Side-chain replacements in a minibinder against RelE

The target was RelE, an addiction module toxin from Bacilli. The binding site lay mainly on a helical surface near its N-terminus and extended onto a neighboring strand and loops.

Target sequence: MYELQFTQYSQEELNKLDGSKMQFVDKAFKRIKDRGMKAGQPLTGKLKHCNKLKNNKLGLRIIFRQVDNKIEVIEIVAIGSRADKEVYKEATKRISEDD

Starting minibinder, 82 residues: NERESAEDRDNLFLFLVFYRKFREAVRKGKSIRNVKDIFNLFERHAGLLMKSSDPRYRRRAARLLRIASRAFRRARERARRQ

Modelled complex:
């Protein structure tokens, strides 16, 4: 079973989420803990090492990546709206800062 | 062990997020069905934190679970009177 790791950014995003989204978030986190990077869909381009889980009705995306191939720890990179690609833009910026 | 400590920290973070969402739902007078749904999510996360090898985390989970359970019972009682 994978462990989840939150950054300062994803902690803040989770704190700000409306309560109506928490059932999806809980289900998504359970899926990621169970499946790791086999959960969700892989991303491409600058986010090629990340996956996403989505809820189209809520317009919500969770972007995540495995911290190290040799350990079962998944970092939650971004939680947010897909509107105007906001969550992907934030995830890209956060990944670039790690470089 | 650093990885174990980080696990406890992140589990505590999620536990507190769900606790705050529960308290907010009660405070805002959300329907008893909504309050129950959030309580169930919080209760599951309290259970995860109760598995910590560090008794400080277990004690905190137990304390907030007692507080939340009492608040939930009161919310149910108010809903039944209405």
């Amino acid at each position: 079973m994978y462990e989840l790791q939150f950054t300062q950014y994803s902690q803040e995003e989770l704190n700000k989420l409306d309560g109506s989204k928490m059932q999806f978030v809980d289900k998504a986190f359970k899926r990621i803990k169970d499946r790791g990077m086999k959960a969700g869909q892989p991303l491409t381009g600058k986010l090629k090492h990340c996956n996403k889980l989505k809820n189209n009705k809520l317009g919500l995306r969770i972007i995540f990546r495995q911290v190290d191939n040799k350990i079962e720890v998944i970092e939650i990179v971004a939680i947010g709206s897909r509107a105007d690609k906001e969550v992907y833009k934030e995830a890209t910026k956060r990944i670039s800062e790690d470089d | 062990n650093e990885r174990e400590s980080a696990e406890d920290r992140d589990n505590l973070f999620l536990f507190l997020v769900f606790y705050r969402k529960f308290r907010e739902a009660v405070r805002k007078g959300k329907s008893i069905r909504n309050v129950k749904d959030i309580f169930n999510l919080f209760e599951r996360h309290a259970g995860l934190l109760m598995k910590s090898s560090d008794p400080r985390y277990r004690r905190r989970a137990a304390r907030l679970l007692r507080i939340a359970s009492r608040a939930f019972r009161r919310a149910r009682e108010r809903a039944r009177r209405q």

All structures and effects on binding were computed, and none was tested by experiment.

In the starting model, the binder's first helix laid F13, L14, V17 and F18 across a largely nonpolar target surface that included F6, L14, M22 and F29. Binder R20 and K21 added hydrogen bonds around target N15 and L17. From the second helix, binder L41, R44 and H45 gathered around target D26. Each variant was made from the working design, meaning the best one so far, and compared with it.

The first replacement was R44->Y, in the second helix. The arginine had formed a salt bridge with target D26 and rested against target K30, despite their shared positive charge. With tyrosine in its place, binding was predicted to be much poorer. The ring still lay against K30, but the salt bridge was gone. Pairing with D26 apparently mattered more than relieving the repulsion from K30.

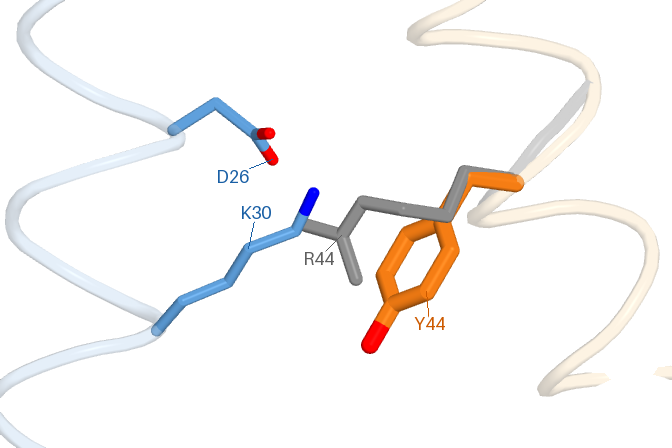
R44->Y beside target D26 and K30, with the old side chain in gray, the new one in orange and target residues in blue. These views use one predicted model apiece and draw its polar contacts as dashes; a bond that most other predictions lack is treated as absent in the text.

The next variant combined F18->V with R44->N. Binder F18 had covered target M22 and D26, while R44 had reached D26 and K30. As for this pair, the binder ended up with worse predicted binding. The valine only grazed M22, and the asparagine only grazed K30. Binder K21 gained contacts with target G19 and the backbone of target L14, while binder V17 lost its hold on that leucine. Both shorter side chains had withdrawn from D26, a plausible cause, though their effects could not be separated.

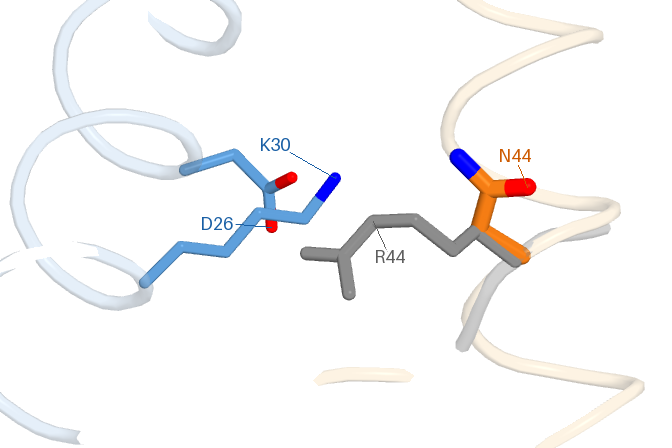
R44->N, shown with target D26 and K30.

The replacement A6->R fell near the start of the first helix, where the alanine had made no lasting contact with the target. Its effect on computed binding was favorable, and the variant became the working design. The arginine just reached target E3 and Q5. Such light contact explained little, although a positive charge near the acidic E3 may have helped.

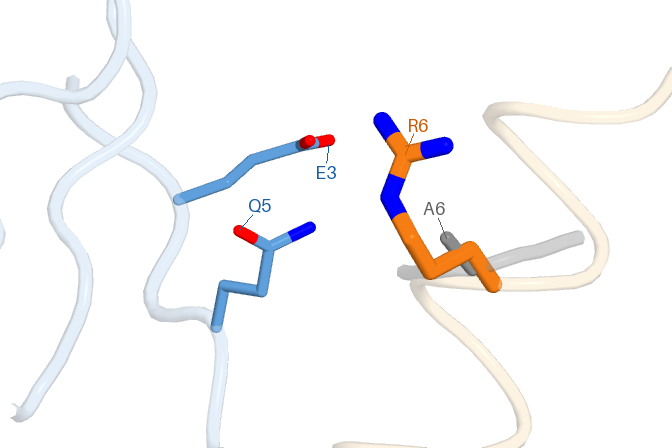
A6->R, shown with target E3 and Q5.

R3->F and E7->N were made together at the same end of the helix. Binder R3 had formed a salt bridge with target E3, while binder E7 had held a negative charge close to it. Modelled in complex with the target, the variant seemed about as good a binder as before, and it was not kept. The phenylalanine did not engage the target, and the asparagine settled against target E3. Losing an attraction and removing a repulsion may have roughly cancelled.

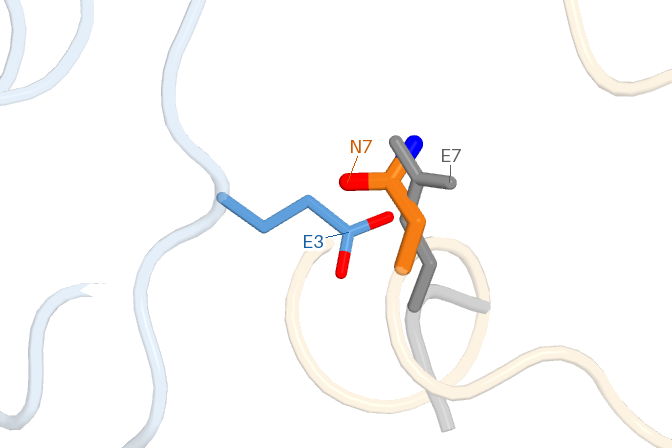
E7->N next to target E3.

V17->Q was paired with R44->G. The valine had rested on target L14, and the arginine had met target D26 and K30. When both replacements were made, the expected binding was far poorer. The glutamine kept the contact with target L14, and binder I38 came against target G19, but the glycine offered the target nothing. The lost salt bridge was again a likely cause, and glycine may also have loosened the helix. A cost from the polar glutamine could not be excluded.

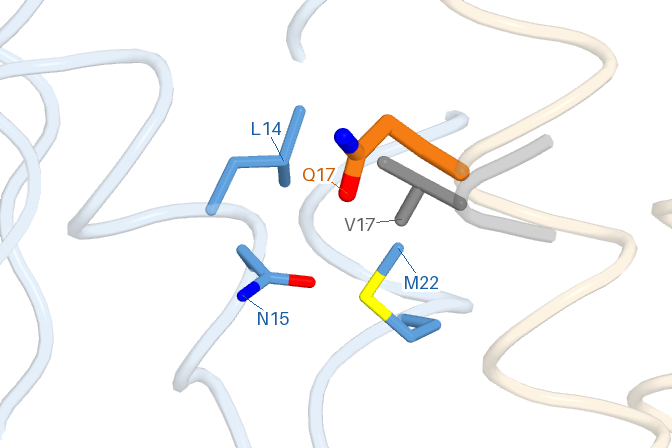
V17->Q among target L14, N15 and M22.

The following variant carried R6->P and D37->Y. Binder R6 had lightly touched target E3 and Q5, and D37, in the second helix, had brushed target Q23. With these two, the binder came out much worse in predicted binding. The proline kept only a faint contact with target E3, and the tyrosine found no regular partner. These small contact changes hardly accounted for the result. Proline lacks the backbone hydrogen-bond donor that a helix uses and may have disturbed the first helix, but it was not tried alone.

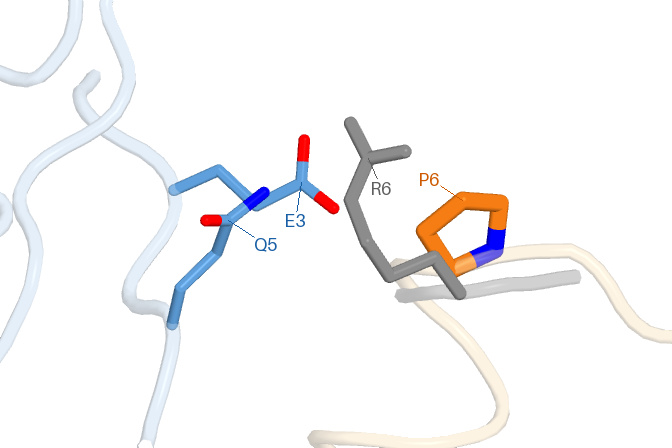
R6->P near target E3 and Q5.

K21->Q and R44->Q each exchanged a positive side chain for a neutral amide. The lysine had hydrogen-bonded to the backbone of target N15 and L17 and lain along M22, while the arginine had paired with target D26. The effect on modelled binding was strongly detrimental. Binder Q21 stayed against M22 and bonded to the backbone of target L17 and G19, and binder Q44 bonded to target K30 but left D26. The new hydrogen bonds apparently did not make up for the charged interactions.

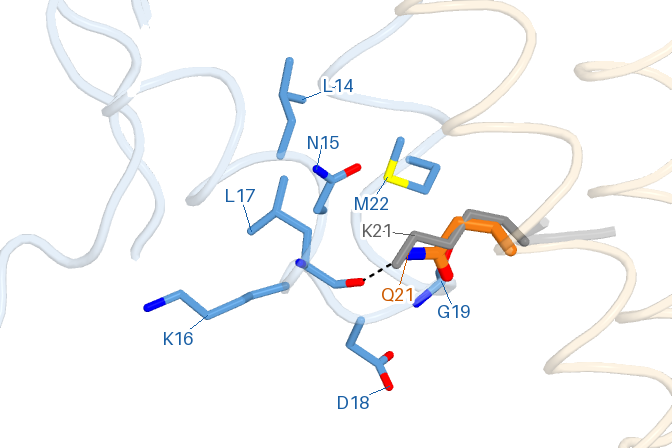
K21->Q with the target stretch from L14 to G19, and M22.

Next came E7->L with D37->E. Binder E7 had sat near the like charge of target E3, and D37 had been in marginal contact with target Q23. In the modelled complex, this variant appeared to be a stronger binder, and both replacements joined R6 in the working design. The leucine only skimmed target E3, and the glutamate stayed at the fringe of Q23. Relief of charge repulsion was a reasonable explanation, as was glutamate's greater preference for helices over aspartate, but neither replacement could be credited alone.

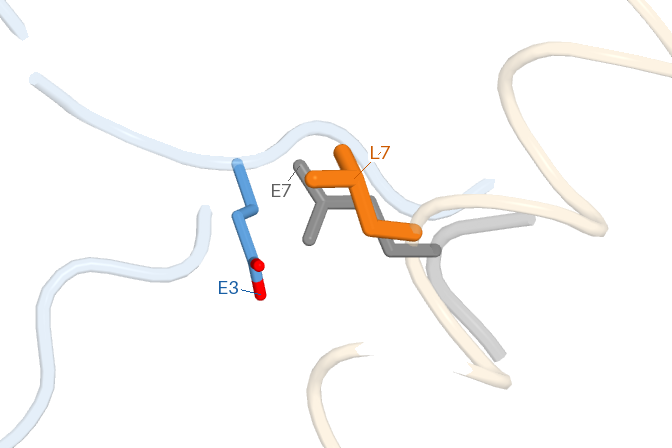
E7->L beside target E3.

L14->Y changed a binder leucine in the first helix that had nestled against target F6 and F29. With this replacement made, binding was expected to be far poorer. The variant could not be placed reliably on the target, so no new contacts could be read. The space by the two phenylalanines probably suited a compact nonpolar side chain better than a large ring bearing a hydroxyl.

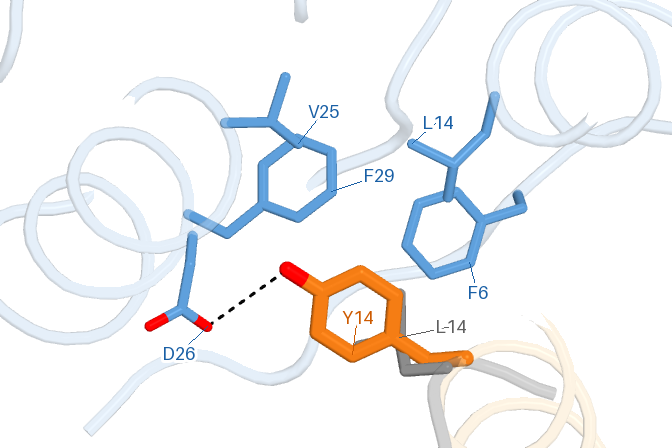
Binder L14->Y with target F6, L14, V25, D26 and F29.

E37->L replaced the binder glutamate that had just reached target Q23. As for this replacement, the binder was predicted to bind about as well as before, and E37 stayed. The leucine made fuller contact with Q23, which suggested that closer packing at this edge of the site was worth little by itself.

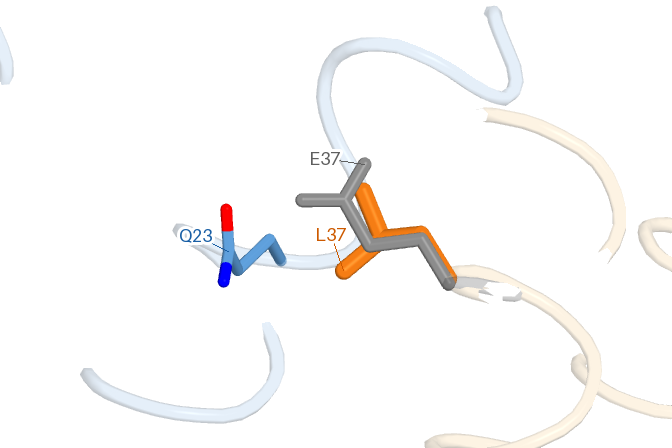
E37->L next to target Q23.

V17->T and R23->M both lay in the first helix. In the working design, the valine had made light contact with target L14, N15 and M22, while the arginine had not engaged the target. The pair's effect on predicted binding was detrimental. The threonine leaned on target L14 and hydrogen-bonded to N15, the methionine stayed out of the interface, and binder L7 moved against target E3. The added contacts did not explain the decline. Partly burying a hydroxyl, or losing the arginine's charge, might have carried a cost.

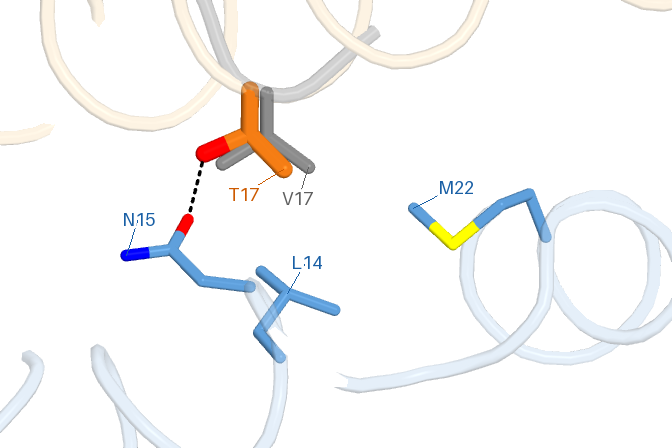
V17->T among target L14, N15 and M22.

Another variant joined R3->E to I38->F. Binder R3 had lain against target E3 in a salt bridge, and I38, in the second helix, had grazed target G19 and M22. Modelled with the target, the variant looked a much weaker binder. The new glutamate made no consistent contact, and the phenylalanine pressed on G19. Either the lost salt bridge or the added bulk could have been responsible.

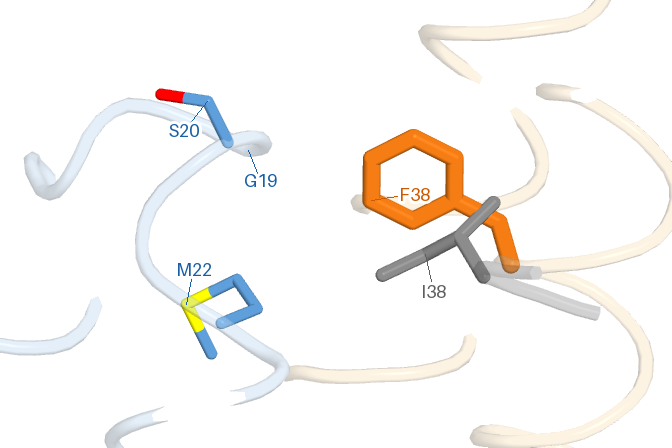
I38->F with target G19, S20 and M22.

R3->E was then combined with D10->T. Binder R3 had been paired with target E3, and D10 had only skirted target L4, Q5 and F6. With both replacements made, binding was predicted to be better, and both entered the working design. The threonine fitted against target L4 and F6, while binder E3 sat near the like charge of target E3. Trading a charged aspartate for a partly nonpolar residue beside that hydrophobic patch was the likelier source of the gain, though it was not isolated. The salt bridge from position 3 seemed dispensable in this setting.

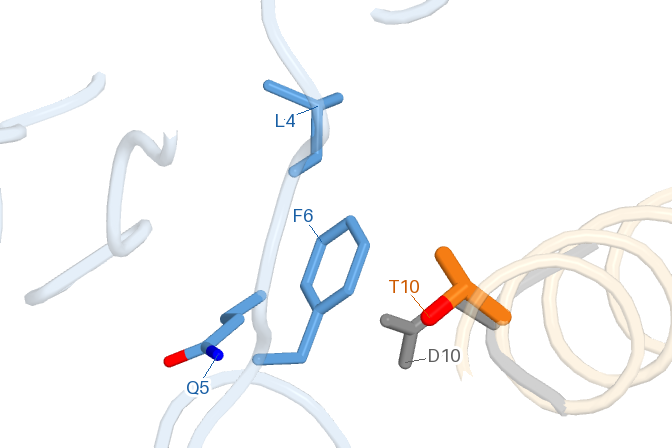
D10->T alongside target L4, Q5 and F6.

I38->F was next made alone, the isoleucine still having only light contact with target G19 and M22. The binder ended up far worse in computed binding. The ring again lay against G19, binder L41 lost its contact with target Q23, and binder L7 gained one with target E3. Because glycine has no side chain, the ring was meeting the target's backbone and may have wedged the second helix away. This replacement was probably enough to explain the earlier loss when it accompanied R3->E.

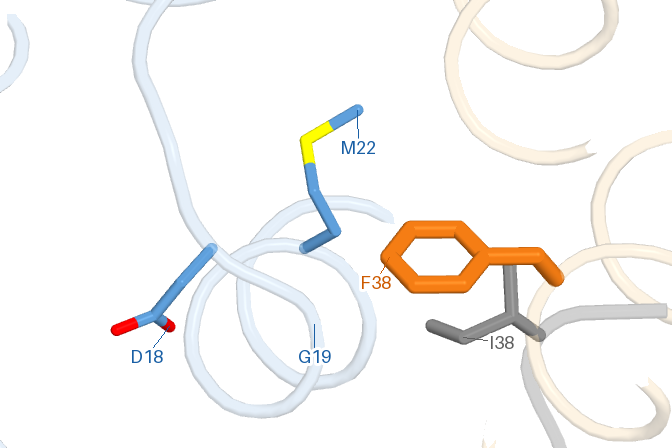
I38->F with target D18, G19 and M22.

N34->D and H45->K were made together in the second helix. The asparagine had no regular target partner, while the histidine had hydrogen-bonded to target D26. Their effect on expected binding was severely detrimental. The aspartate stayed clear of the target. The lysine formed a salt bridge with D26 but also approached the positive target K33. Binder R44 no longer rested on target K30, and binder E37 drew closer to target Q23. Another positive charge in this lysine-rich region may have cost more than the salt bridge returned.

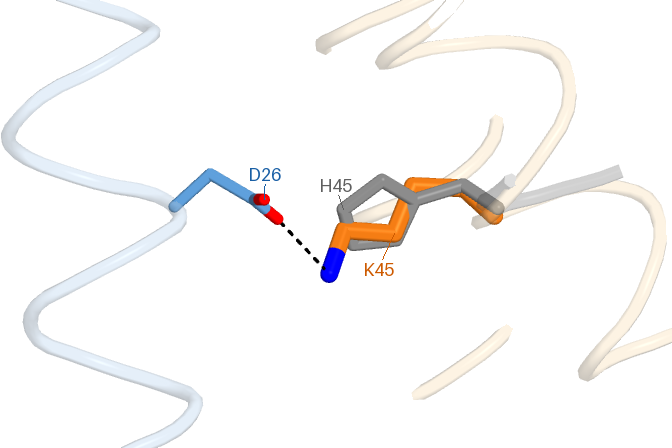
H45->K beside target D26.

L14->N was combined with K21->E. The binder leucine had sat against target F6 and F29, and the lysine had bonded to the backbone of target N15 and L17 while lying along M22. Modelled in complex, this variant was seemingly a far weaker binder. No dependable binding arrangement emerged, so any explanation rested on general chemistry. Asparagine would be a poor match for an aromatic patch, and glutamate could not donate hydrogen bonds to backbone carbonyls as lysine had.

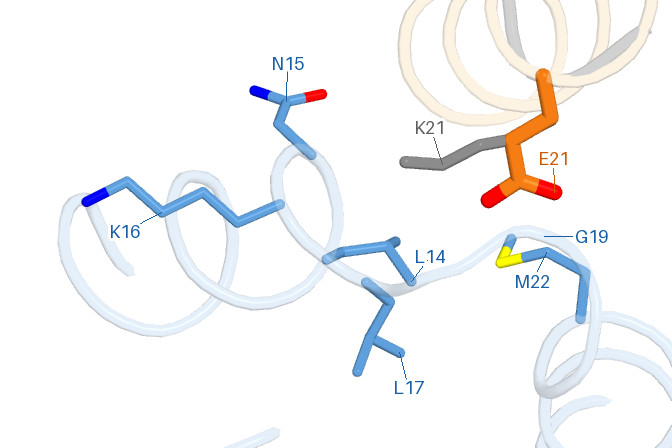
K21->E, with the variant laid onto the working design's pose, near target L14 to L17, G19 and M22.

E37->I and F42->M both altered the second helix. The glutamate had brushed target Q23, and the phenylalanine had not been part of the interface. When both were replaced, predicted binding was much poorer. The isoleucine rested on Q23, and the methionine remained out of contact. Farther off, binder T10 lost target F6, binder E3 neared the like charge of target E72, binder R9 paired with target E3, and binder N11 bonded to target K33. Since leucine had been tolerated at position 37, these scattered shifts hinted that F42 supported the binder's own fold, although the differently branched isoleucine could also have contributed.

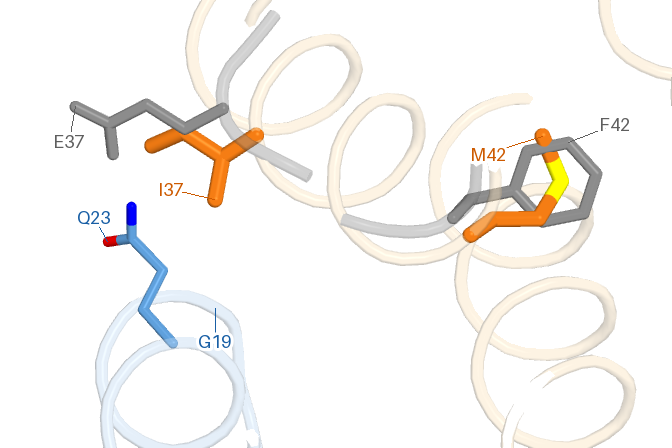
E37->I and F42->M, shown with target G19 and Q23.

N34->D was also made alone, at a position where the asparagine had not engaged the target. This replacement left the binder with about the same predicted binding, and it was not kept. The aspartate likewise found no partner, and binder E37 settled against target Q23. The result pointed to H45->K as the main cause of the large loss when the two were combined.

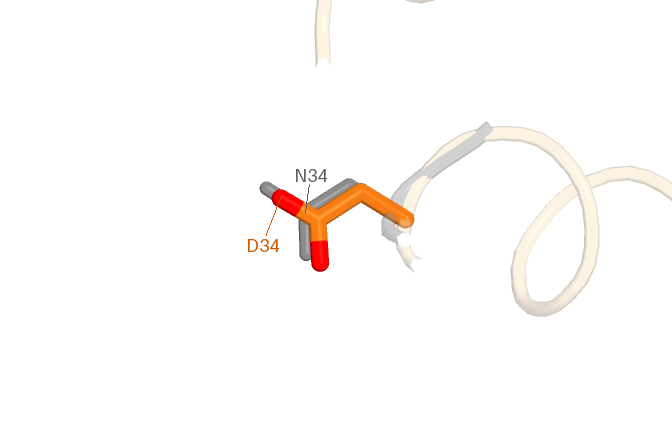
N34->D, with no target residue close enough to be drawn.

The best design overall carried R3->E, A6->R, E7->L, D10->T and D37->E. It was predicted to bind far better than the starting design, and its interface was modelled with confidence.

Final sequence: NEEESRLDRTNLFLFLVFYRKFREAVRKGKSIRNVKEIFNLFERHAGLLMKSSDPRYRRRAARLLRIASRAFRRARERARRQ

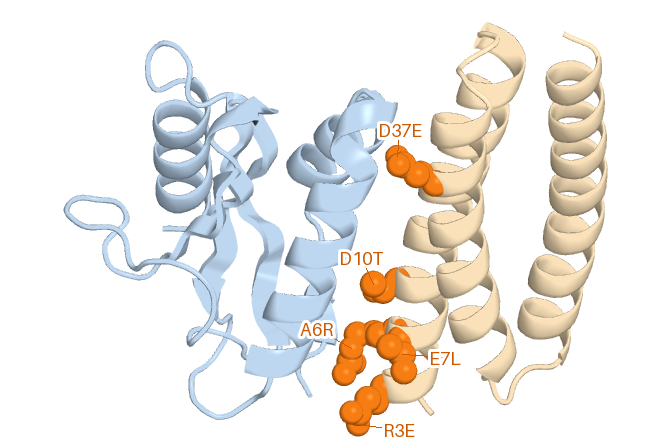
The whole final complex, with the target in pale blue, the binder in pale orange and the side chains that differ from the start as orange spheres.

Taken together, the predictions favored keeping the nonpolar center of the interface. Binder F13 covered target F6, Q11 and L14, and binder L14 met target F6 and F29. Binder V17 lay on target L14, while binder F18 and L41 covered target M22 and D26. Leucine was strongly preferred to tyrosine at binder position 14, and variants that included a polar residue at 14 or 17, or a smaller one at 18, also fared worse. Binder F13, R20 and L41 were never replaced, so their roles were inferred from contacts alone.

Around that center, the favored designs had R20 bonding to target N15, K21 donating hydrogen bonds to the target backbone, and both R44 and H45 engaging target D26. Every variant lacking R44 lost ground. The predicted gains came at the margins, with arginine at binder position 6 and, each as part of a pair, an uncharged leucine at 7 near target E3 and threonine at 10 against target L4 and F6. Position 37 accepted glutamate or leucine, and position 34 asparagine or aspartate. The predictions argued against a bulky ring at 38 and lysine at 45 and, less certainly, against proline in the first helix or the loss of F42. A new contact alone did not reliably signal better predicted binding, particularly when it displaced an existing one.